Target, an SRPBCC domain-containing protein from Luteolibacter luteus (possibly a single domain of it): MASGDSPLVVVTHIYPFQRETVFNAWLDPGKVGKWMFGPPLREETIVRMGLEARVGGHFSFVVNREGKDFDHVGEYLEIESPQLLAFTWGIKGMSEDPESRVRVEIVPTTGGCELSLQHQIPAEWAEFVNRTKEGWTKMLASLEKTLAREGKA

Starting design, a 90-residue minibinder: LLEKFGFSPEEVEELKRLLEKVKTRKDQYELASKLYEMMQGKGMNKEAFRALKEFLRGEDKDPDNEKLRKAFKEFLGEQLFGDFSGLFSN

The two are predicted to dock like this:
Amino acid sequence: MASGDSPLVVVTHIYPFQRETVFNAWLDPGKVGKWMFGPPLREETIVRMGLEARVGGHFSFVVNREGKDFDHVGEYLEIESPQLLAFTWGIKGMSEDPESRVRVEIVPTTGGCELSLQHQIPAEWAEFVNRTKEGWTKMLASLEKTLAREGKA
Amino acid sequence: LLEKFGFSPEEVEELKRLLEKVKTRKDQYELASKLYEMMQGKGMNKEAFRALKEFLRGEDKDPDNEKLRKAFKEFLGEQLFGDFSGLFSN
């Protein structure tokens, strides 16, 4: 591979929930604001969580970190409920590279489901491979905790 | 170089002041966050965005940019990919 500067992050997580429950949490802006952002993951506040859940639709997840707004943006490339979601990932105006792609696949297991996430990292960001893996690992664990709290209510 | 981003003389002077005092990770963060704030304030056109990509890739030919590039790349990459809680742990 002549352009092997574009690494792939792979993270998996096993959930004790049906695929539909896990999948829908990615496309519900209220849930995204609870599991992907905010304390205890990071010191930040939610400014706006918006998305249009269709192929070609866009999302904008805005948080404030130490007085500055960061707008996480992307385009949905594939949406096949409840097993496949793919989208681009960037910061508005700073890094909107279509080569930064996330693909989420969810397969059933005996006790729930297994989510596999792959994030194709643009070559200029290759040094962030491990941190990206750590970040997704924490966010996927946060998703489990968020869904568990809602199940007890 | 900085002219491509459209910064005022006051903004350039502040950036230079911050660059000259960089010694710690907190100083690096302050420098990078100031640059981010300045770019947000100007609105990025296609020329400025291309210049930003070239800058982040190290494709400019100005070795004096390395300290600024390192600080800004670390800052922006942490917002995009990283765990932000660790930026100031040292």
């Amino acid at each position: 591979m002549a352009s092997g500067d574009s690494p792939l992050v792979v993270v998996t997580h096993i959930y004790p929930f049906q695929r539909e429950t896990v999948f829908n949490a990615w496309l519900d802006p209220g849930k995204v604001g609870k599991w992907m952002f905010g304390p205890p993951l990071r010191e930040e506040t939610i400014v706006r969580m918006g998305l249009e859940a269709r192929v070609g639709g866009h999302f904008s997840f805005v948080v404030n970190r130490e007085g500055k707004d960061f707008d996480h943006v992307g385009e949905y490339l594939e949406i096949e409920s409840p097993q496949l979601l793919a989208f681009t990932w960037g910061i508005k105006g700073m890094s909107e590279d279509p080569e930064s792609r996330v693909r989420v696949e969810i397969v059933p297991t005996t006790g729930g489901c297994e989510l596999s996430l792959q994030h194709q990292i643009p070559a200029e960001w290759a040094e962030f491979v491990n941190r990206t893996k750590e970040g997704w690992t924490k966010m996927l664990a946060s998703l489990e905790k968020t869904l568990a709290r809602e199940g007890k209510a | 170089l900085l002219e491509k981003f459209g910064f005022s003389p006051e903004e350039v002077e502040e950036l230079k002041r911050l660059l000259e005092k960089v010694k710690t990770r907190k100083d690096q963060y302050e420098l990078a966050s100031k640059l981010y704030e300045m770019m947000q304030g100007k609105g990025m056109n296609k020329e400025a965005f291309r210049a930003l990509k070239e800058f982040l890739r190290g494709e400019d030919k100005d070795p004096d940019n390395e300290k600024l590039r390192k600080a800004f790349k670390e800052f922006l990459g942490e917002q995009l990919f990283g765990d932000f809680s660790g930026l100031f742990s040292n």

The target's site combined a strand surface (R65, K68, F70, H72, W89, I91), loops carrying M94, E124, W125 and F128, and a helix running through R131 and T132. The binder met it mainly with helices 2 to 4. Every structure and binding outcome described here was computed, not measured.

In the first trial, under F49I+L76F, predicted binding was far worse. The binder's F49 had rested on the target's G93 and M94, and its L76 on M94 and W125. A phenyl ring may have been too bulky at 76, but no reliable pose emerged to confirm this. The starting design remained the running best.

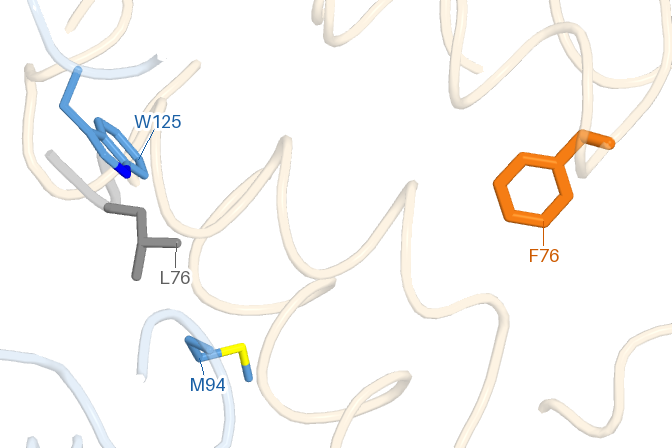
L76F laid onto the earlier pose, with the old side chain in gray, the new one in orange and the target's M94 and W125 in blue. Each close-up shows one of several predicted models, with close polar atoms joined by dashes; the description keeps to bonds found in a majority of the models.

When the binder took on L52V+K73R+L76A+F81I, its modelled engagement was impaired, and the set was dropped. The pose shifted: V52 lost the target's M94, R73 lacked the lysine's bonds to the target's E124 and E127, and I81 left W125 and F128 for the target helix. A76 kept its partners, but the smaller nonpolar side chains probably filled the interface less well.

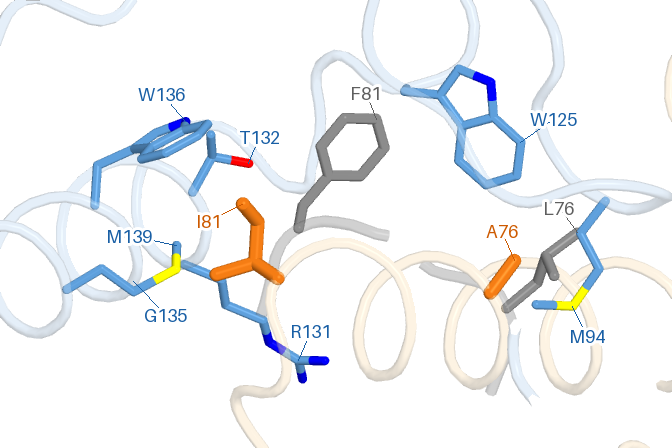
F81I and L76A with the target's M94, W125, T132, W136 and M139.

Swapped into the running best, S33D+Q79D sharply impaired predicted binding and was discarded. The binder's S33 had touched the target's K68, while Q79 had hydrogen-bonded to R65 and lain against F70. Nearby positive charges evidently did not ensure a place for aspartates, although the model was too uncertain to show why.

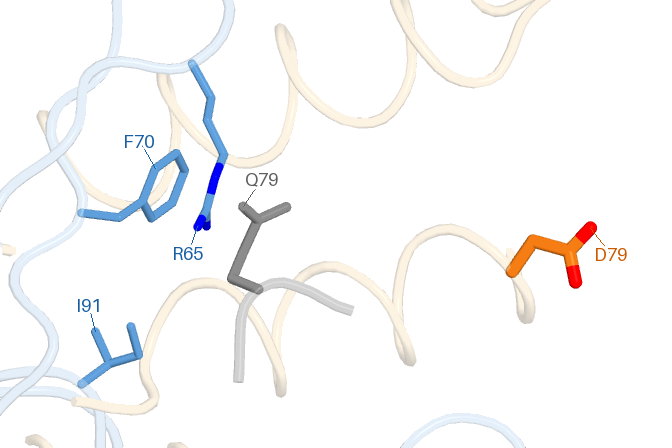
Q79D laid onto the earlier pose, near the target's R65, F70 and I91.

Under M39N+F88M, computed binding was far worse, and neither substitution was kept. The binder's M39 had packed against the target's M94, whereas F88 had no stable partner on the target. Short, polar asparagine may have been a poor neighbor for methionine, but the new pose was unresolved.

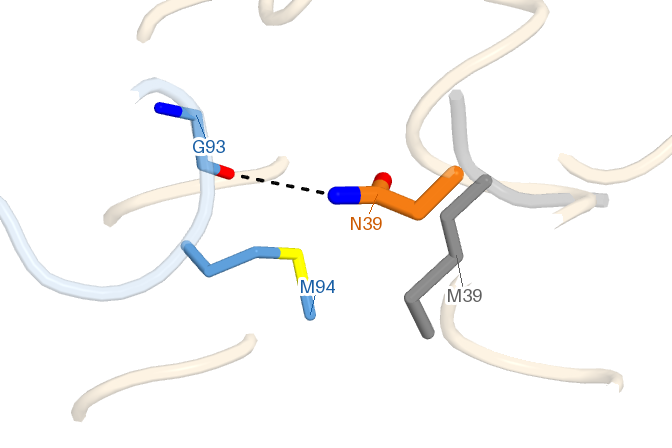
M39N beside the target's G93 and M94.

With Y36E+E74I, expected engagement was severely impaired, and the running best stood. The binder's Y36 had hydrogen-bonded to the target's D69 backbone and covered F70 and M94, a dual role that glutamate would struggle to fill. Isoleucine could not keep E74's salt bridge to the target's R131 either. No dependable pose was found.

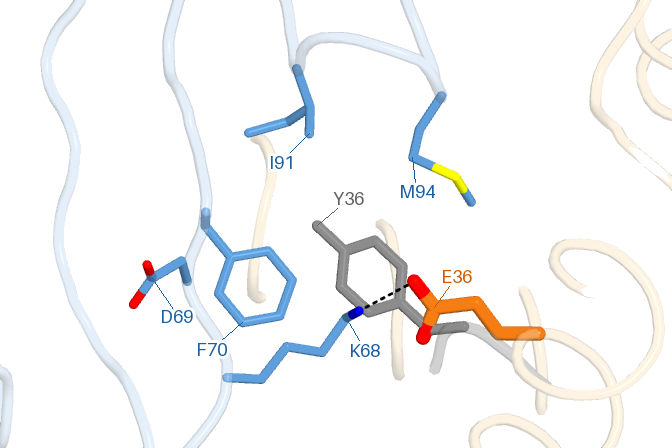
Y36E near the target's D69, F70 and M94.

Introducing M39L+E74F left predicted binding about the same, and the pair was not adopted. The binder's L39 still packed on the target's M94. F74 gave up the bridge to the target's R131, escaped the like charge of E127 and packed on F128. That bridge therefore seemed dispensable, pointing to Y36E as the likelier problem in the previous trial.

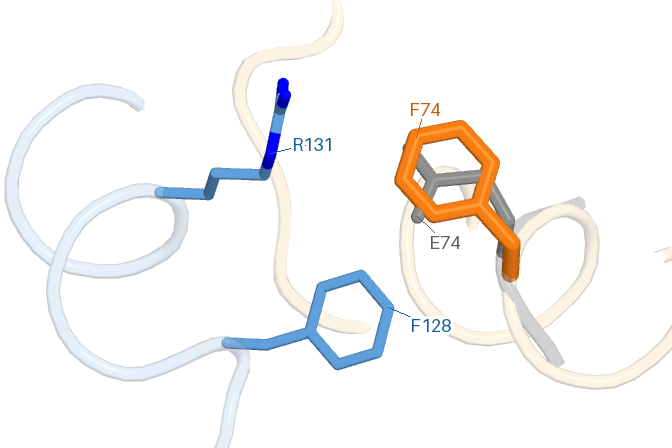
E74F with the target's F128 and R131.

Under Q79M+F84M, modelled binding was worse, so both were set aside. The binder's M79 packed on the target's F70 and I91 but lost the hydrogen bonds to R65 and H72. M84 only grazed the target's R65, where the phenyl ring had lain against both R42 and R65. Either loss could have contributed.

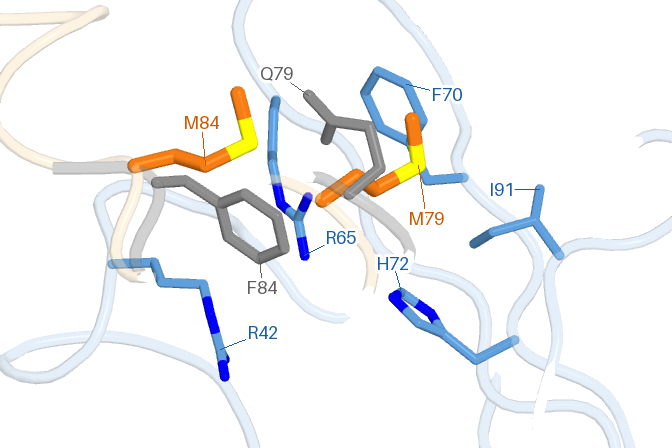
Q79M and F84M among the target's R42, R65, F70, H72 and I91.

When the binder took on L80Q+F88Y, its predicted engagement was enhanced, and this became the running best. Q80 kept the backbone bond to the target's W89 and the packing on I91, while trading contacts with G90 and W125 for a hydrogen bond to S95. An amide plausibly suited this partly polar spot. Y88 made no lasting target contact, though an indirect effect remained possible. The binder's Q40 also gained a bond to the target's D69 backbone.

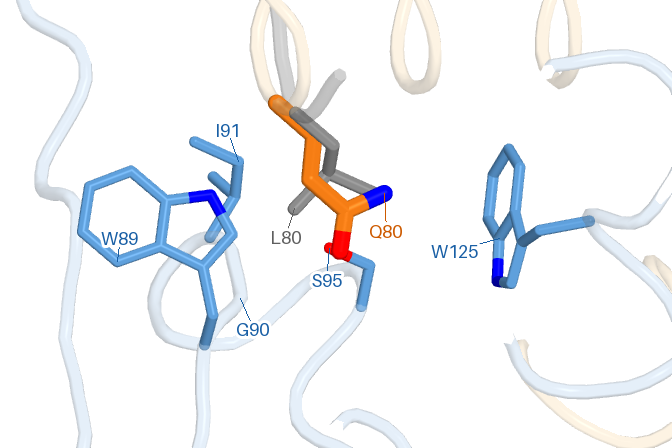
L80Q with the target's W89, G90, I91, S95 and W125.

Swapped in next, Q40M+Q79E greatly impaired computed binding and was dropped. The binder's M40 exchanged the bond to the target's D69 for packing on M94. E79 kept its backbone bonds and F70 contact and formed a salt bridge with the target's R65. The contacts did not explain so large a fall; one possibility was the cost of stripping water from a carboxylate beside an aromatic ring.

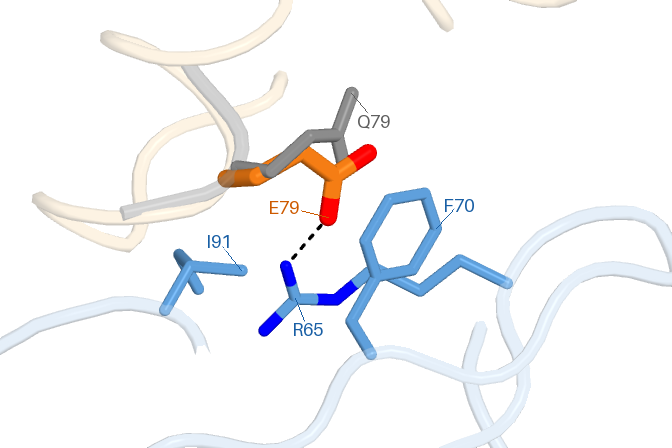
Q79E with the target's R65, F70 and I91.

Under Q80V+G82P, predicted binding was worse, and the running best was unchanged. The binder's V80 retained the target's W89 and I91 but could not hydrogen-bond to S95. P82 reached the target's M139, though replacing a flexible loop glycine with proline may have strained the backbone.

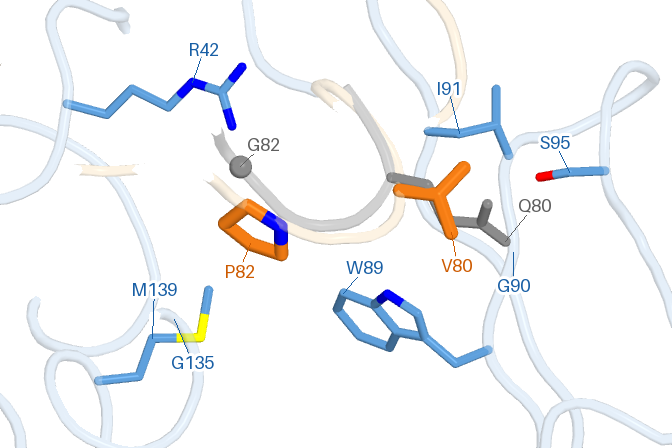
Q80V and G82P near the target's W89, I91, S95 and M139.

With F49Q+E74Q, expected engagement was enhanced, and both were carried forward. The binder's Q49 touched only the target's G93, where the ring had spanned G93 to E96. Q74 still packed on the target's F128, shedding both the R131 bridge and the repulsion from E127, and the binder's F81 gained a backbone bond to the target's T132. Charge relief may have helped, but F74 had offered it without a net gain, so the credit stayed with the pair.

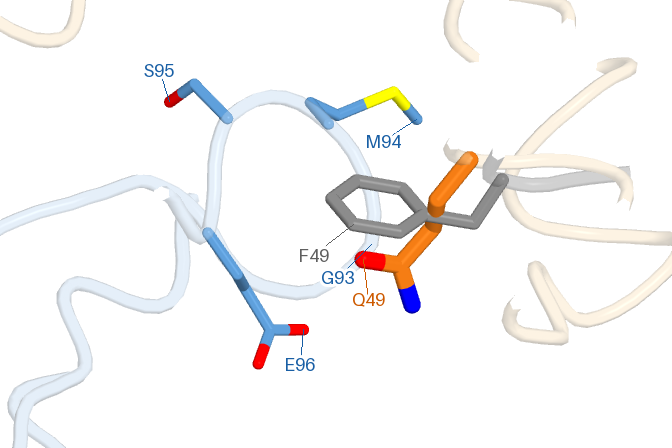
F49Q beside the target's G93, M94, S95 and E96.

Introducing E37K+E78D made little difference to modelled binding, and the pair was not retained. The binder's K37 still touched the target's K68 without the salt bridge, while D78 kept its bridge to the target's R131 but lost the packing. Both positions appeared fairly tolerant.

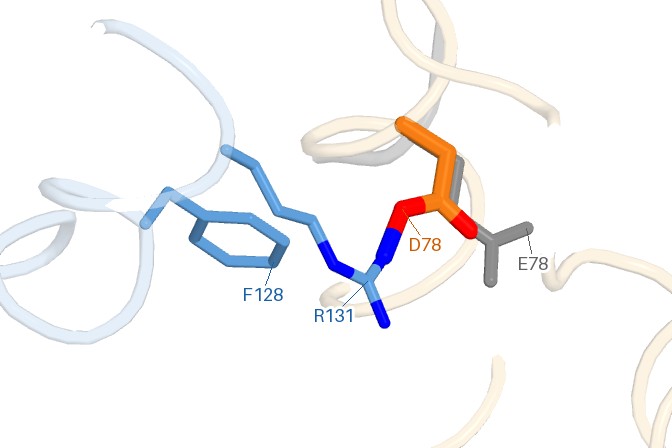
E78D with the target's F128 and R131.

Under Q40W+L76Y+Q79Y+F81Y, predicted binding was far worse, and the set was discarded. The binder's W40 lost its bond to the target's D69, and Y79 replaced its bonds to R65 and H72 with packing. Y76 kept its partners, Y81 lost the target's H119, and the binder's Y29 let go of the target's E66. The added bulk may have crowded the interface.

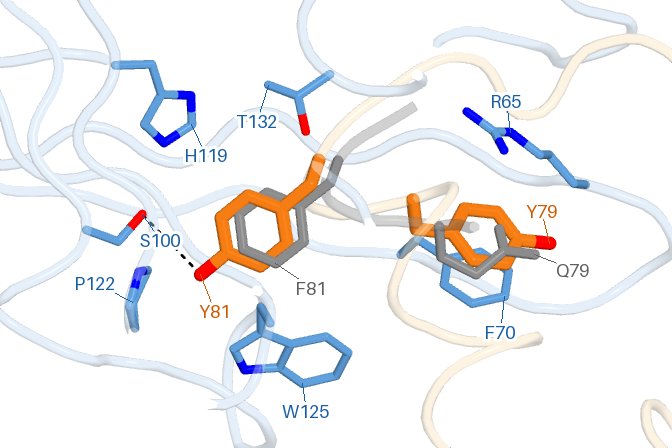
F81Y and Q79Y among the target's R65, F70, H119, W125 and T132.

When the binder took on Q49R+D83G, its computed engagement was roughly preserved, and the running best stood. R49 packed on the target's G93 as glutamine had, suggesting room for either long polar side chain. G83 lost a backbone bond to the target's R42 and only brushed R131, at little apparent cost.

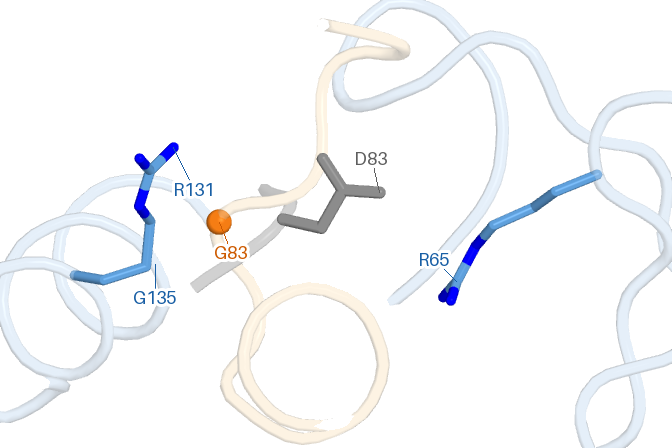
D83G near the target's R65, R131 and G135.

Swapped into the running best, L56F+K73R+Q80D+Y88H impaired predicted binding and was dropped. The binder's F56 lost the target's W125, and R73 bridged to the target's E124 instead of E127. D80 hydrogen-bonded to the target's W89 and H72 but lost I91 and S95, while H88 had no regular partner. The binder's F81 also came off the target's I121 and W125, so reduced nonpolar packing was a plausible cause.

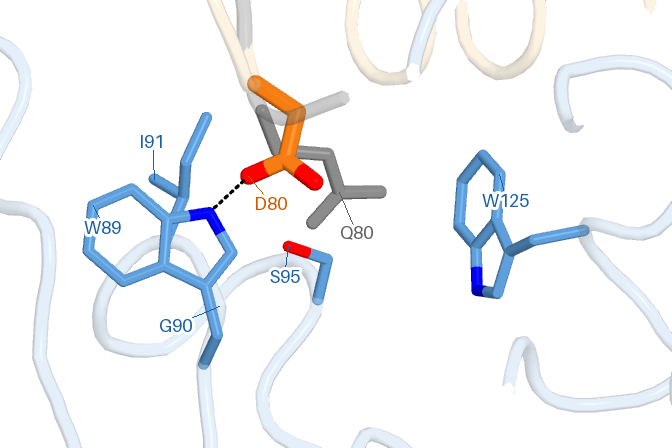
Q80D with the target's W89, I91, S95 and W125.

Under Q40A+M44A+L56Y+G77A, modelled binding was better, and the set was carried forward. The binder's Y56 packed on the target's M94 and W125 and hydrogen-bonded to the M94 backbone, which phenylalanine's side chain could not do. A77 settled against the target's F128, while A40 lost D69 and A44 barely reached G93. The pose shifted: the binder's Q49 now bonded to the target's G93 and E96 backbones, and Q80 lost its bonds to W89 and S95. Y56 was a plausible contributor, though never tested alone.

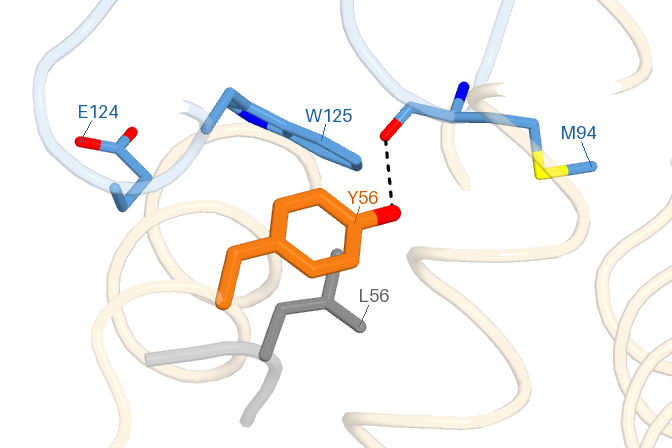
L56Y with the target's M94, E124 and W125.

This was the best design overall, with a confidently modelled interface and far better predicted binding than the start. It carried Q40A+M44A+F49Q+L56Y+E74Q+G77A+L80Q+F88Y.

Final sequence: LLEKFGFSPEEVEELKRLLEKVKTRKDQYELASKLYEMMAGKGANKEAQRALKEFYRGEDKDPDNEKLRKAFKQFLAEQQFGDFSGLYSN

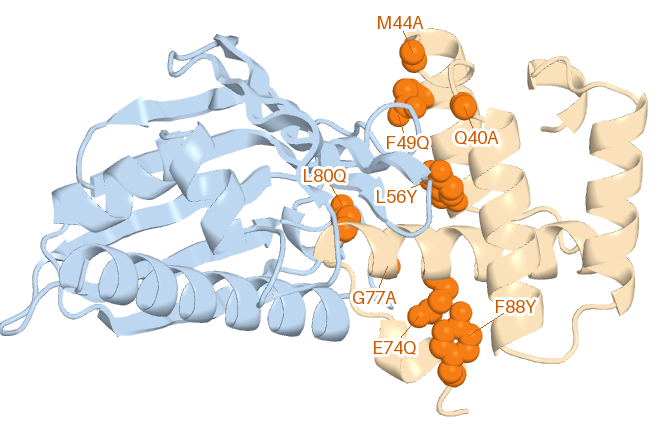
The final complex, with the target in pale blue, the binder in pale orange and the side chains that differ from the start as orange spheres.

The predictions favored nonpolar cover for the target's M94, F70, W125 and F128, supplied by the binder's Y36, M39 (or leucine), L52, Y56, F75, L76 and A77. Both tyrosines also hydrogen-bonded to target backbone. The binder's F81 lay against the target helix, and F84 against the target's R65. Neutral amides were favored at binder positions 49, 74, 79 and 80, although arginine at 49 and phenylalanine at 74 seemed tolerated. The binder's K53, R57 and K73 supplied positive charge for the target's D97, E99, E124 and E127.

The predictions argued against replacing the binder's Y36, K73, L76, Q79 or F81, against a short polar residue at 39, and against acids at 79 or 80, even where a new polar bond formed. Because substitutions always came in groups, each of these preferences remained an inference.